User: The target is an S24 family peptidase from Neptunomonas, with this sequence: MLNIIKVTGLSMSPVVSCGDFVIVRRTTRPKLGSIVVAIHPKYGQIIKRVVSLNDKEEFQLSGTNTNSISTQEMGWFPREACIGKVVLTIKKST

The starting binder is this antibody Fv: VH: QITLKESGPTLVKPTQTLTLTCTVSGFSDPFPLINWIRQPPGKALEWLGVILFYDFKAYNAAFMSRLTITKDNSKNQVVLTMNNMDPVDTATYYCARFSVLDDTLVIEYWGQGTLVTVSS VL: DIQMTQSPSSLSASVGDRVTITCKASQDIVSALAWYQQKPGKAPKLLIYDASKRHTGVPDRFSGSGYGTDFTFTISSLQPEDIATYFCQQSKQTPWTFGQGTKLEIK

This is the structural model for those sequences.
Amino acid sequence: MLNIIKVTGLSMSPVVSCGDFVIVRRTTRPKLGSIVVAIHPKYGQIIKRVVSLNDKEEFQLSGTNTNSISTQEMGWFPREACIGKVVLTIKKST
Amino acid sequence: QITLKESGPTLVKPTQTLTLTCTVSGFSDPFPLINWIRQPPGKALEWLGVILFYDFKAYNAAFMSRLTITKDNSKNQVVLTMNNMDPVDTATYYCARFSVLDDTLVIEYWGQGTLVTVSS
Amino acid sequence: DIQMTQSPSSLSASVGDRVTITCKASQDIVSALAWYQQKPGKAPKLLIYDASKRHTGVPDRFSGSGYGTDFTFTISSLQPEDIATYFCQQSKQTPWTFGQGTKLEIK
């Protein structure tokens, strides 16, 4: 099912900006290479590419090199933390 | 059977307001998912805007100041209103509907298109 | 906005030829790309979505490939009914943007 999610965090910059919206297809089975919205217990809403999956169906998200939350810092997400796969970004109007 | 049909064709004078209606049938889905897209003669398609679900709307910034998309739930119709028309707005206007195919949004269904001519 | 640059702008080929059209996005769109066929005076018809997936009812001679910014559309053996303009469209983010089209003619 499709949902609209407002972008509220800093972990998505600069690809997806605060105030943008993303359209997601709900899934708890994220796939490698997909961009997903996930909820982190410390950092809140995170929108990043899936870079790893393990045998427990947990996933890791891409980090960036500087001034961003690293993959190691985010840790492993349980599959239930995945809100959905991003299928469209609606850029805010300027 | 899913069908989309634009009203028209329409002749409009410069500065006047264009109103186009897209009649949607064959869907029982409460979500419109209707895009308006135009094609000027001999040129590429231009996306104008979309009405998705929960009356959520998104517009192309280039047209946003003079563009409104609304839904008439009682008639299964999506309405495009575009103010201050100019001869450069002459184009074939399409309504087109999204489908979700394999976890992607795709414009799968298109109306036949309607010619809008803007001239004095 | 994401610009879609399509090449070539026109193409003339013989029945049975392999035809290749390319589309380049100005930024990474992953696989959020569709290919359409448009015949004169008609609405576009979806052929390929998600870069490489054939839409229902589309003949096997039509295919697509690519990821990121560089995409290819191929007709493996051109048929007379394939005379049309072909264009790509990105659906990664608004505004949706379309390639300028490739007019395909039979010589």
């Amino acid at each position: 099912m499709l949902n609209i999610i407002k972008v509220t965090g800093l972990s998505m910059s600069p690809v997806v900006s605060c105030g943008d919206f993303v359209i997601v297809r709900r899934t708890t089975r994220p796939k490698l290479g997909s961009i997903v919205v996930a909820i982190h217990p410390k950092y809140g809403q995170i929108i990043k590419r899936v870079v790893s999956l393990n045998d427990k169906e947990e996933f890791q998200l891409s980090g960036t090199n500087t001034n961003s939350i690293s993959t190691q810092e985010m840790g492993w997400f349980p599959r239930e933390a995945c809100i959905g796969k991003v299928v469209l970004t609606i850029k805010k109007s300027t | 059977q899913i069908t989309l049909k634009e009203s028209g064709p329409t002749l409009v004078k410069p500065t006047q307001t264009l109103t186009l209606t897209c009649t949607v049938s064959g869907f029982s889905d409460p979500f419109p998912l209707i895009n308006w897209i135009r094609q000027p003669p001999g040129k590429a398609l231009e996306w104008l805007g979309v009405i998705l679900f929960y009356d959520f709307k998104a517009y192309n910034a280039a047209f946003m100041s003079r563009l409104t998309i609304t839904k008439d739930n009682s008639k299964n119709q999506v309405v495009l209103t575009m103010n201050n028309m100019d001869p450069v707005d002459t184009a074939t206007y399409y309504c087109a509907r999204f489908s979700v195919l394999d976890d992607t949004l795709v414009i799968e269904y298109w109306g036949q298109g309607t010619l809008v001519t803007v001239s004095s | 906005d994401i610009q879609m640059t399509q090449s070539p702008s026109s193409l003339s080929a013989s029945v049975g030829d392999r035809v290749t059209i390319t589309c380049k996005a100005s930024q990474d769109i992953v696989s959020a790309l569709a290919w359409y066929q448009q015949k004169p005076g008609k609405a576009p018809k979806l052929l390929i979505y998600d870069a490489s997936k054939r839409h229902t009812g589309v003949p096997d001679r039509f295919s697509g490939s690519g990821y990121g910014t560089d995409f290819t559309f191929t007709i493996s053996s051109l048929q007379p009914e394939d005379i049309a303009t072909y264009f790509c469209q990105q659906s990664k983010q608004t505004p949706w943007t379309f390639g300028q089209g490739t007019k395909l003619e039979i010589k």

What is the site like?

Advisor: It lies mostly on strands, where hydrophobic target residues such as L2, I4, F21, I23, V87, L88 and I90 occur alongside the basic R25, R49 and K85. Loops add K31 and K91. Numbering is sequential along each chain, with no antibody scheme. Binder residues are marked heavy or light, and unmarked ones belong to the target. Every structure and binding outcome here is computed rather than measured.

User: What does heavy D103Y do to the starting design?

Advisor: Heavy D103, in CDR-H3, lies against R25 and K85 and forms a salt bridge with R25. Tyrosine gives a predicted loss, so aspartate stays. The mutant cannot be placed reliably on the target, but removing a negative charge beside basic residues is a plausible cause.

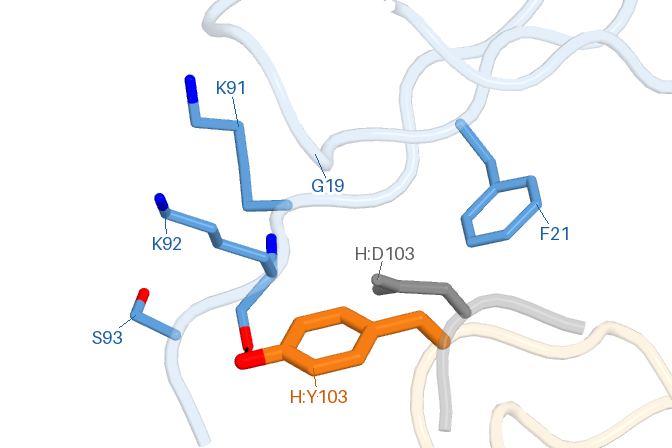
Heavy D103Y, with the old binder overlaid on the new pose, the old side chain gray, the new one orange and target G19, F21, K91, K92 and S93 blue. Dashes in these pictures mark polar contacts in a single prediction; the discussion ignores those that don't recur across predictions.

User: What about heavy F56S?

Advisor: Heavy F56, in CDR-H2, rests its ring against I4, F21 and I90. Predicted binding is reduced, and the substitution is dropped. The mutant's pose is uncertain, though small, polar serine probably leaves this hydrophobic patch poorly covered.

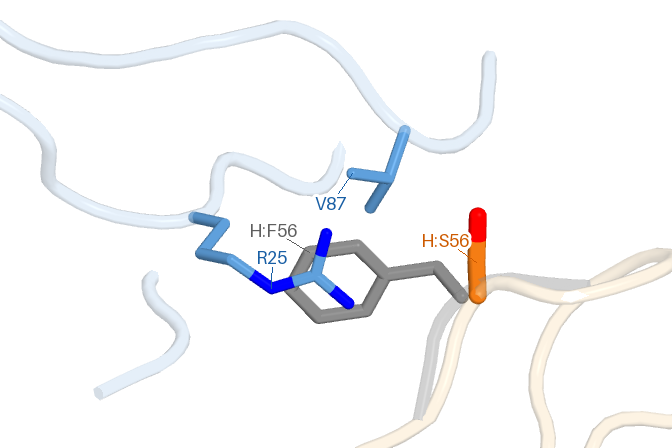
Heavy F56S, with the old binder overlaid on the new pose and target R25 and V87 drawn.

User: How does light Q93E fare?

Advisor: Light Q93, in CDR-L3, contacts T89 and K91. Predicted binding is about the same, so glutamine stays. Glutamate touches the same residues, and heavy F53 picks up I23. No salt bridge with K91 appears, which may be why the charge adds little.

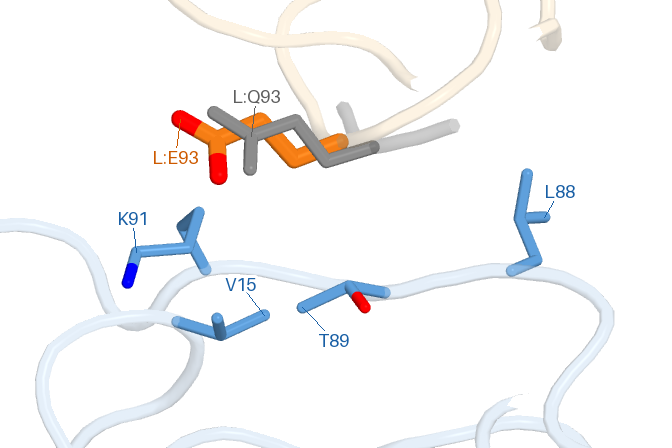
Light Q93E with target V15, L88, T89 and K91.

User: And heavy F53V?

Advisor: Heavy F53, in CDR-H2, lies along L2, N3 and I4. Valine leaves predicted binding essentially unchanged and is not kept. It reaches only I4, while heavy D103 gains a salt bridge with K31. Either the ring's other contacts matter little or that bridge offsets their loss.

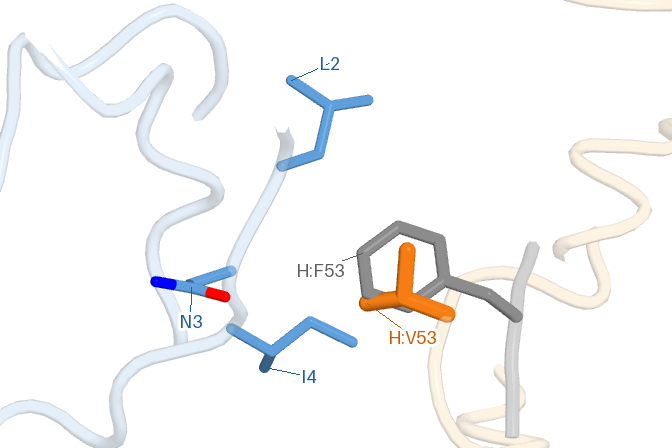
Heavy F53V with target L2, N3 and I4.

User: What happens with heavy F56G?

Advisor: This removes the side chain that meets I4, F21 and I90. It is predicted to diminish binding, so the start remains the best design so far. No dependable pose emerges. Glycine offers the patch no side chain and may also loosen the loop.

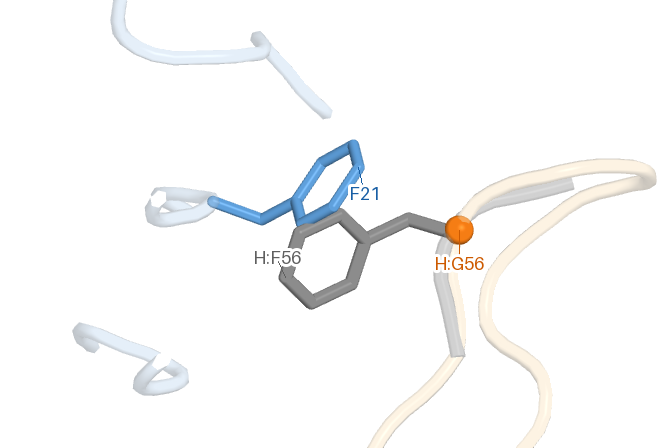
Heavy F56G, with the old binder overlaid on the new pose and target F21 drawn.

User: What about heavy F53M?

Advisor: Methionine replaces the ring beside L2, N3 and I4. The result is a predicted gain, and this mutant becomes the best design so far. Heavy M53 keeps L2 and I4 but gives up N3. A flexible nonpolar chain may settle well against them, although the contacts alone do not explain the gain.

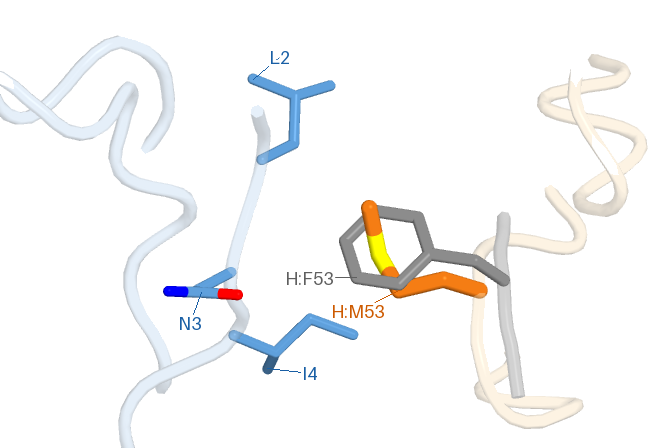
Heavy F53M with target L2, N3 and I4.

User: With heavy M53 in place, what does heavy L105E do?

Advisor: Heavy L105, in CDR-H3, nestles against V87 and L88. The predicted loss is large, and leucine is retained. The mutant has no trustworthy placement, but the likely problem is a carboxylate shedding water to face nonpolar side chains that cannot compensate its charge.

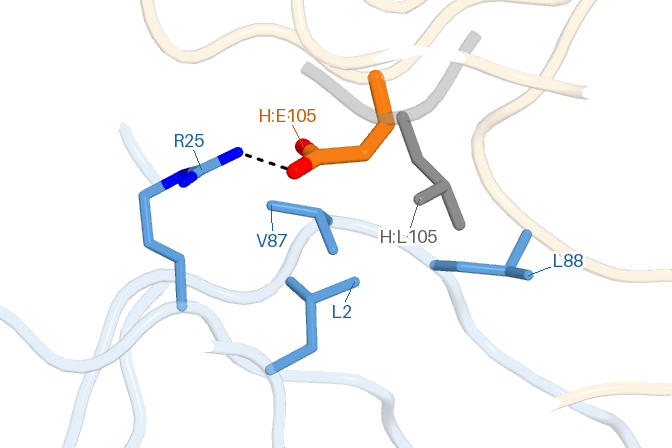
Heavy L105E with target L2, R25, V87 and L88.

User: How does heavy F56W compare?

Advisor: Tryptophan enlarges the ring facing I4, F21 and I90. Predicted binding is sharply reduced, so phenylalanine stays. The new contacts are uncertain. Taken with serine and glycine, this suggests a space that needs hydrophobic filling but cannot accommodate the bulk or shape of an indole.

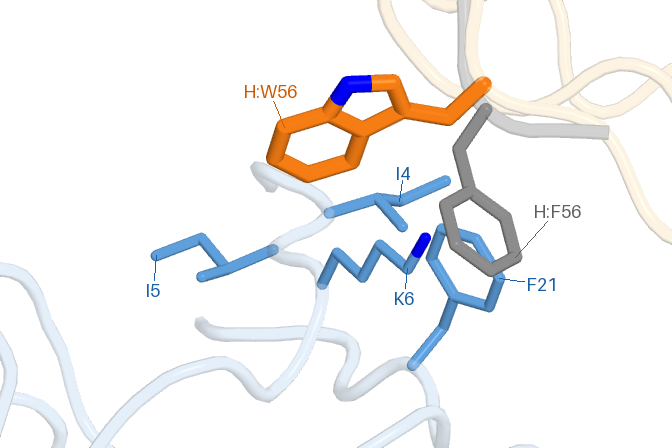
Heavy F56W, with the old binder overlaid on the new pose and target I4, I5, K6 and F21 drawn.

User: What does light Q93E do alongside heavy M53?

Advisor: Light Q93 still sits against T89 and K91. The mutant is about level with the best design so far in predicted binding and is set aside. Glutamate preserves those contacts, probably because it is so close to glutamine in shape.

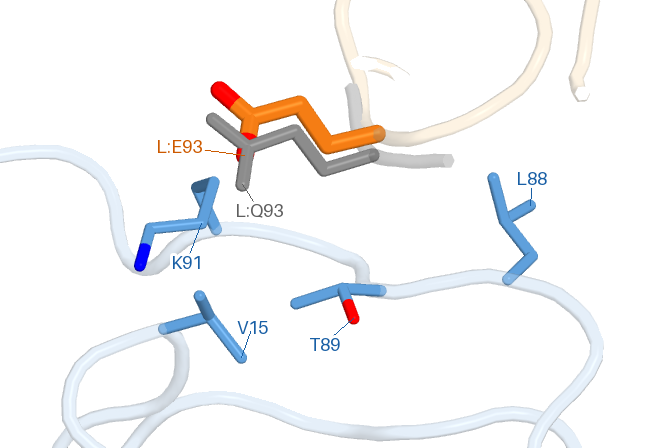
Light Q93E with target V15, L88, T89 and K91.

User: And heavy D103R?

Advisor: Here heavy D103 leans on R25, forms a salt bridge with it and makes a backbone hydrogen bond to K85. Arginine is predicted to diminish binding greatly and is discarded. Its pose is unreliable, but repulsion from R25, K31 and K85 is a reasonable inference. Like the tyrosine mutant, it points to a preference for negative charge here.

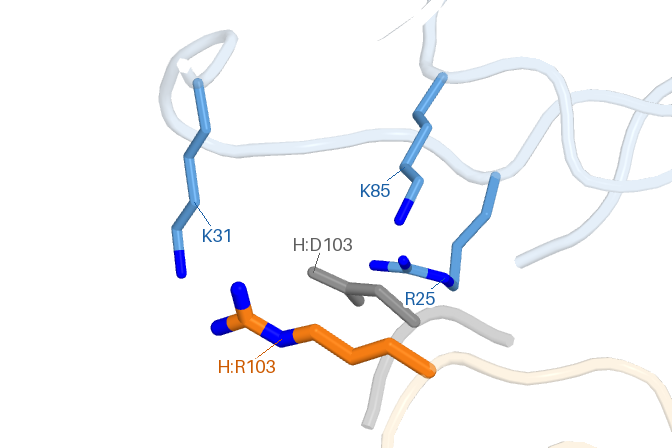
Heavy D103R with target R25, K31 and K85.

User: What happens with light V30D?

Advisor: Light V30, in CDR-L1, only grazes R49. Aspartate brings a large predicted gain and joins heavy M53 in the best design so far. Light D30 forms a salt bridge with R49, and heavy L52 gains contact with I4. Giving the arginine a complementary charge is the likely benefit, apparently outweighing the new closeness of positive light K92 to R49.

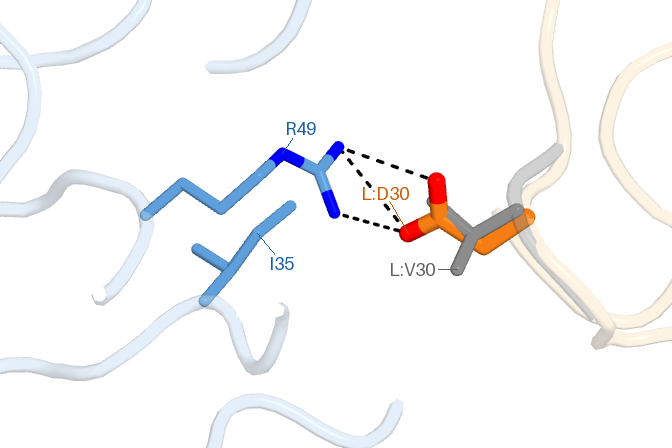
Light V30D with target I35 and R49.

User: From there, what about light W96L?

Advisor: Light W96, in CDR-L3, presses against L88. Leucine is predicted to boost binding and is carried forward. It only brushes L88, but heavy F98 in CDR-H3 now meets that residue, while heavy D103 stops packing against R25. The smaller side chain may let the heavy and light loops fit better around L88, so the benefit could be indirect.

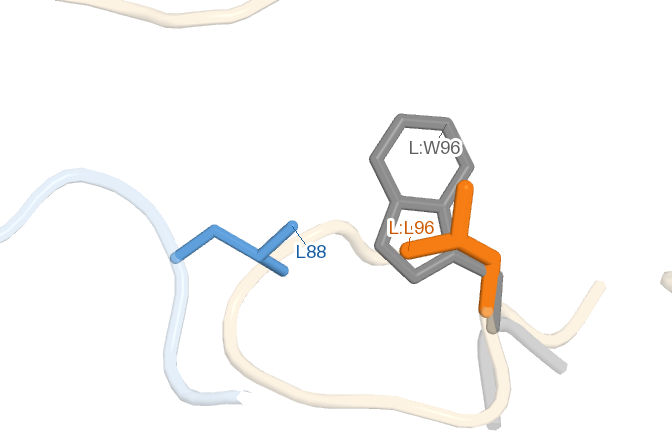
Light W96L with target L88.

User: How does heavy L52W fare?

Advisor: Heavy L52, in CDR-H2, touches I23 in the best design so far. Predicted binding is about unchanged, and leucine stays. Tryptophan reaches L2, N3 and I4, heavy L33 gains I23, and heavy D103 regains R25. However, heavy M53 loses L2 and I4, and heavy A58 loses I90. The large ring seems mainly to redistribute contacts among neighbours.

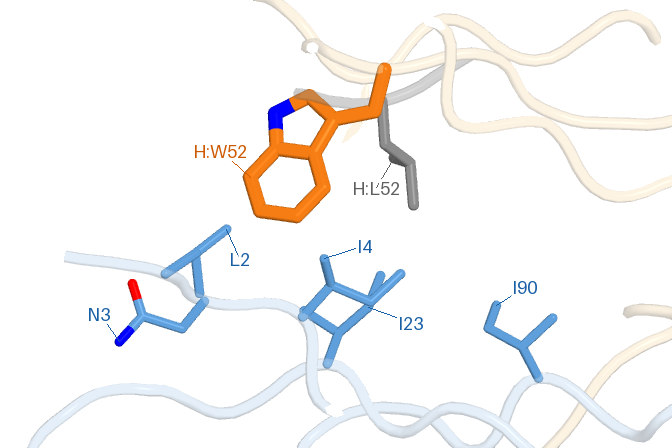
Heavy L52W with target L2, N3, I4, I23 and I90.

User: And heavy M53Y?

Advisor: Heavy M53 lies against L2 and I4. There is no clear predicted gain or loss, so methionine remains. Tyrosine keeps only L2, while heavy D103 again packs against R25. An aromatic ring thus appears acceptable in this background, which cautions against treating methionine as uniquely suited to the position.

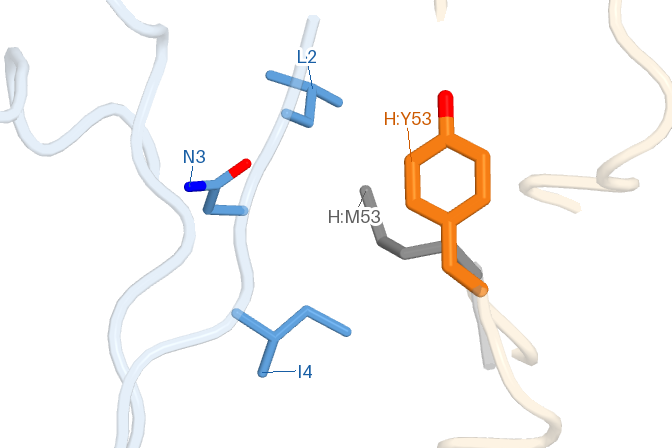
Heavy M53Y with target L2, N3 and I4.

User: What does light T94H do?

Advisor: Light T94, in CDR-L3, contacts L88 and I90, shares a backbone-to-backbone hydrogen bond with T89, and hydrogen bonds to the backbone of K91. Predicted binding holds roughly steady, and histidine is not adopted. It keeps the hydrogen bonds and I90 while trading packing against L88 for K91. Main-chain pairing can survive a side-chain swap, which may explain the tolerance.

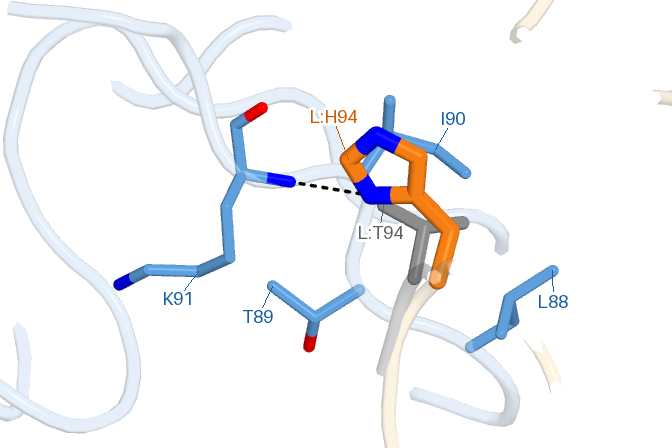
Light T94H with target L88, T89, I90 and K91.

User: What about heavy L52T?

Advisor: This puts a smaller, more polar residue where leucine meets I23. Predicted binding is much the same, so leucine is kept. Threonine only skims I4 and I23, heavy Y54 gains I4, and heavy D103 shifts its packing from K85 to R25. With both larger and smaller residues tolerated, neighbours may be compensating for changes here.

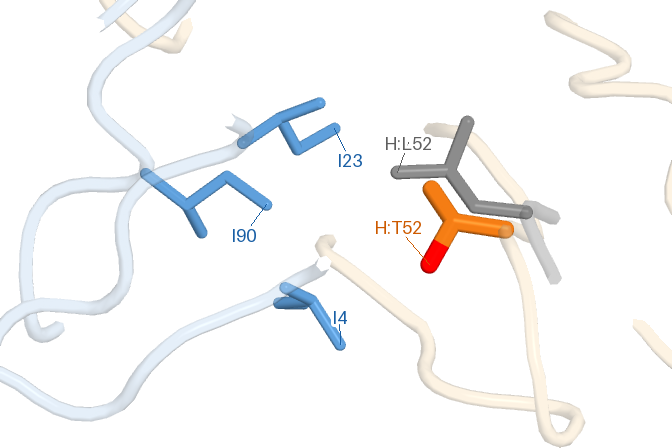
Heavy L52T with target I4, I23 and I90.

User: How does light Q93E behave with light D30 and light L96 present?

Advisor: Light Q93 again contacts T89 and K91. The substitution leaves predicted binding effectively unchanged and is not carried forward. Glutamate makes the same contacts, still without a salt bridge. A nearby lysine is apparently not enough to make an acid useful.

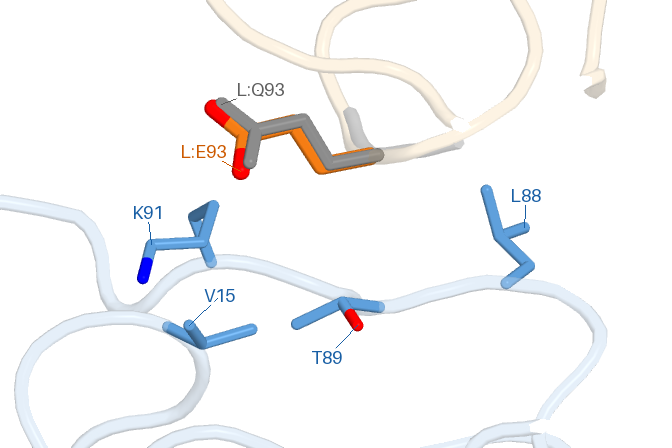
Light Q93E with target V15, L88, T89 and K91.

User: What happens with heavy V100Y?

Advisor: Heavy V100, in CDR-H3, sits against L2 and R25. In predicted binding the mutant roughly matches the best design so far, so valine stays. Tyrosine keeps those contacts and adds a hydrogen bond to R25, but heavy A58 loses I90 and heavy D103 loses its salt bridge with K31. These changes may cancel out.

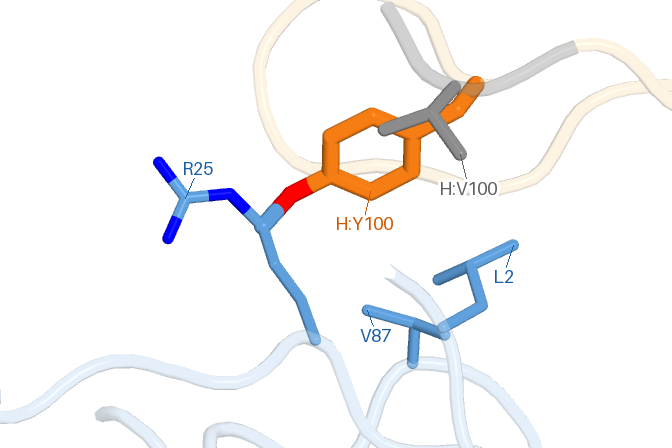
Heavy V100Y with target L2, R25 and V87.

User: Which design ranks highest overall?

Advisor: The one combining heavy F53M with light V30D/W96L. It shows a large predicted gain over the start, and its interface is modelled with confidence.

Its sequence is: VH: QITLKESGPTLVKPTQTLTLTCTVSGFSDPFPLINWIRQPPGKALEWLGVILMYDFKAYNAAFMSRLTITKDNSKNQVVLTMNNMDPVDTATYYCARFSVLDDTLVIEYWGQGTLVTVSS VL: DIQMTQSPSSLSASVGDRVTITCKASQDIDSALAWYQQKPGKAPKLLIYDASKRHTGVPDRFSGSGYGTDFTFTISSLQPEDIATYFCQQSKQTPLTFGQGTKLEIK

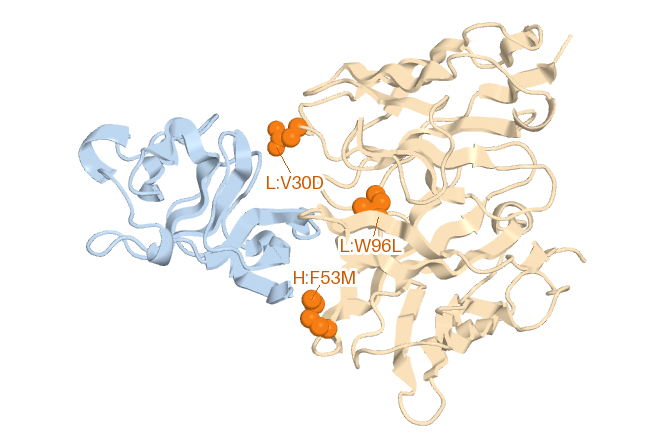
The whole final complex, with the target pale blue, the binder pale orange and the side chains of heavy F53M and light V30D/W96L as orange spheres.

User: What does this target want from a binder?

Advisor: The predictions favor acids that pair directly with the target's basic residues. Light D30 meets R49, and heavy D103 forms salt bridges with K31 and K85 in the top design, having paired with R25 at the start.

They also favor suitably sized hydrophobic side chains over the strands: heavy F56 on I4, F21 and I90, heavy L105 on V87 and L88, and heavy M53 on L2 and I4. At light 96 they prefer leucine to tryptophan, with heavy F98 covering L88. Light K92 and light T94 add backbone pairing with T89. Heavy 52 and 100 and light 93 and 94 tolerate the substitutions tried without a predicted gain, and heavy 53 also has some latitude.

The changes to avoid, according to the predictions, are removing or reversing the charge at heavy 103, putting an acid at heavy 105, and replacing heavy F56 with either a tiny residue or the bulkier tryptophan.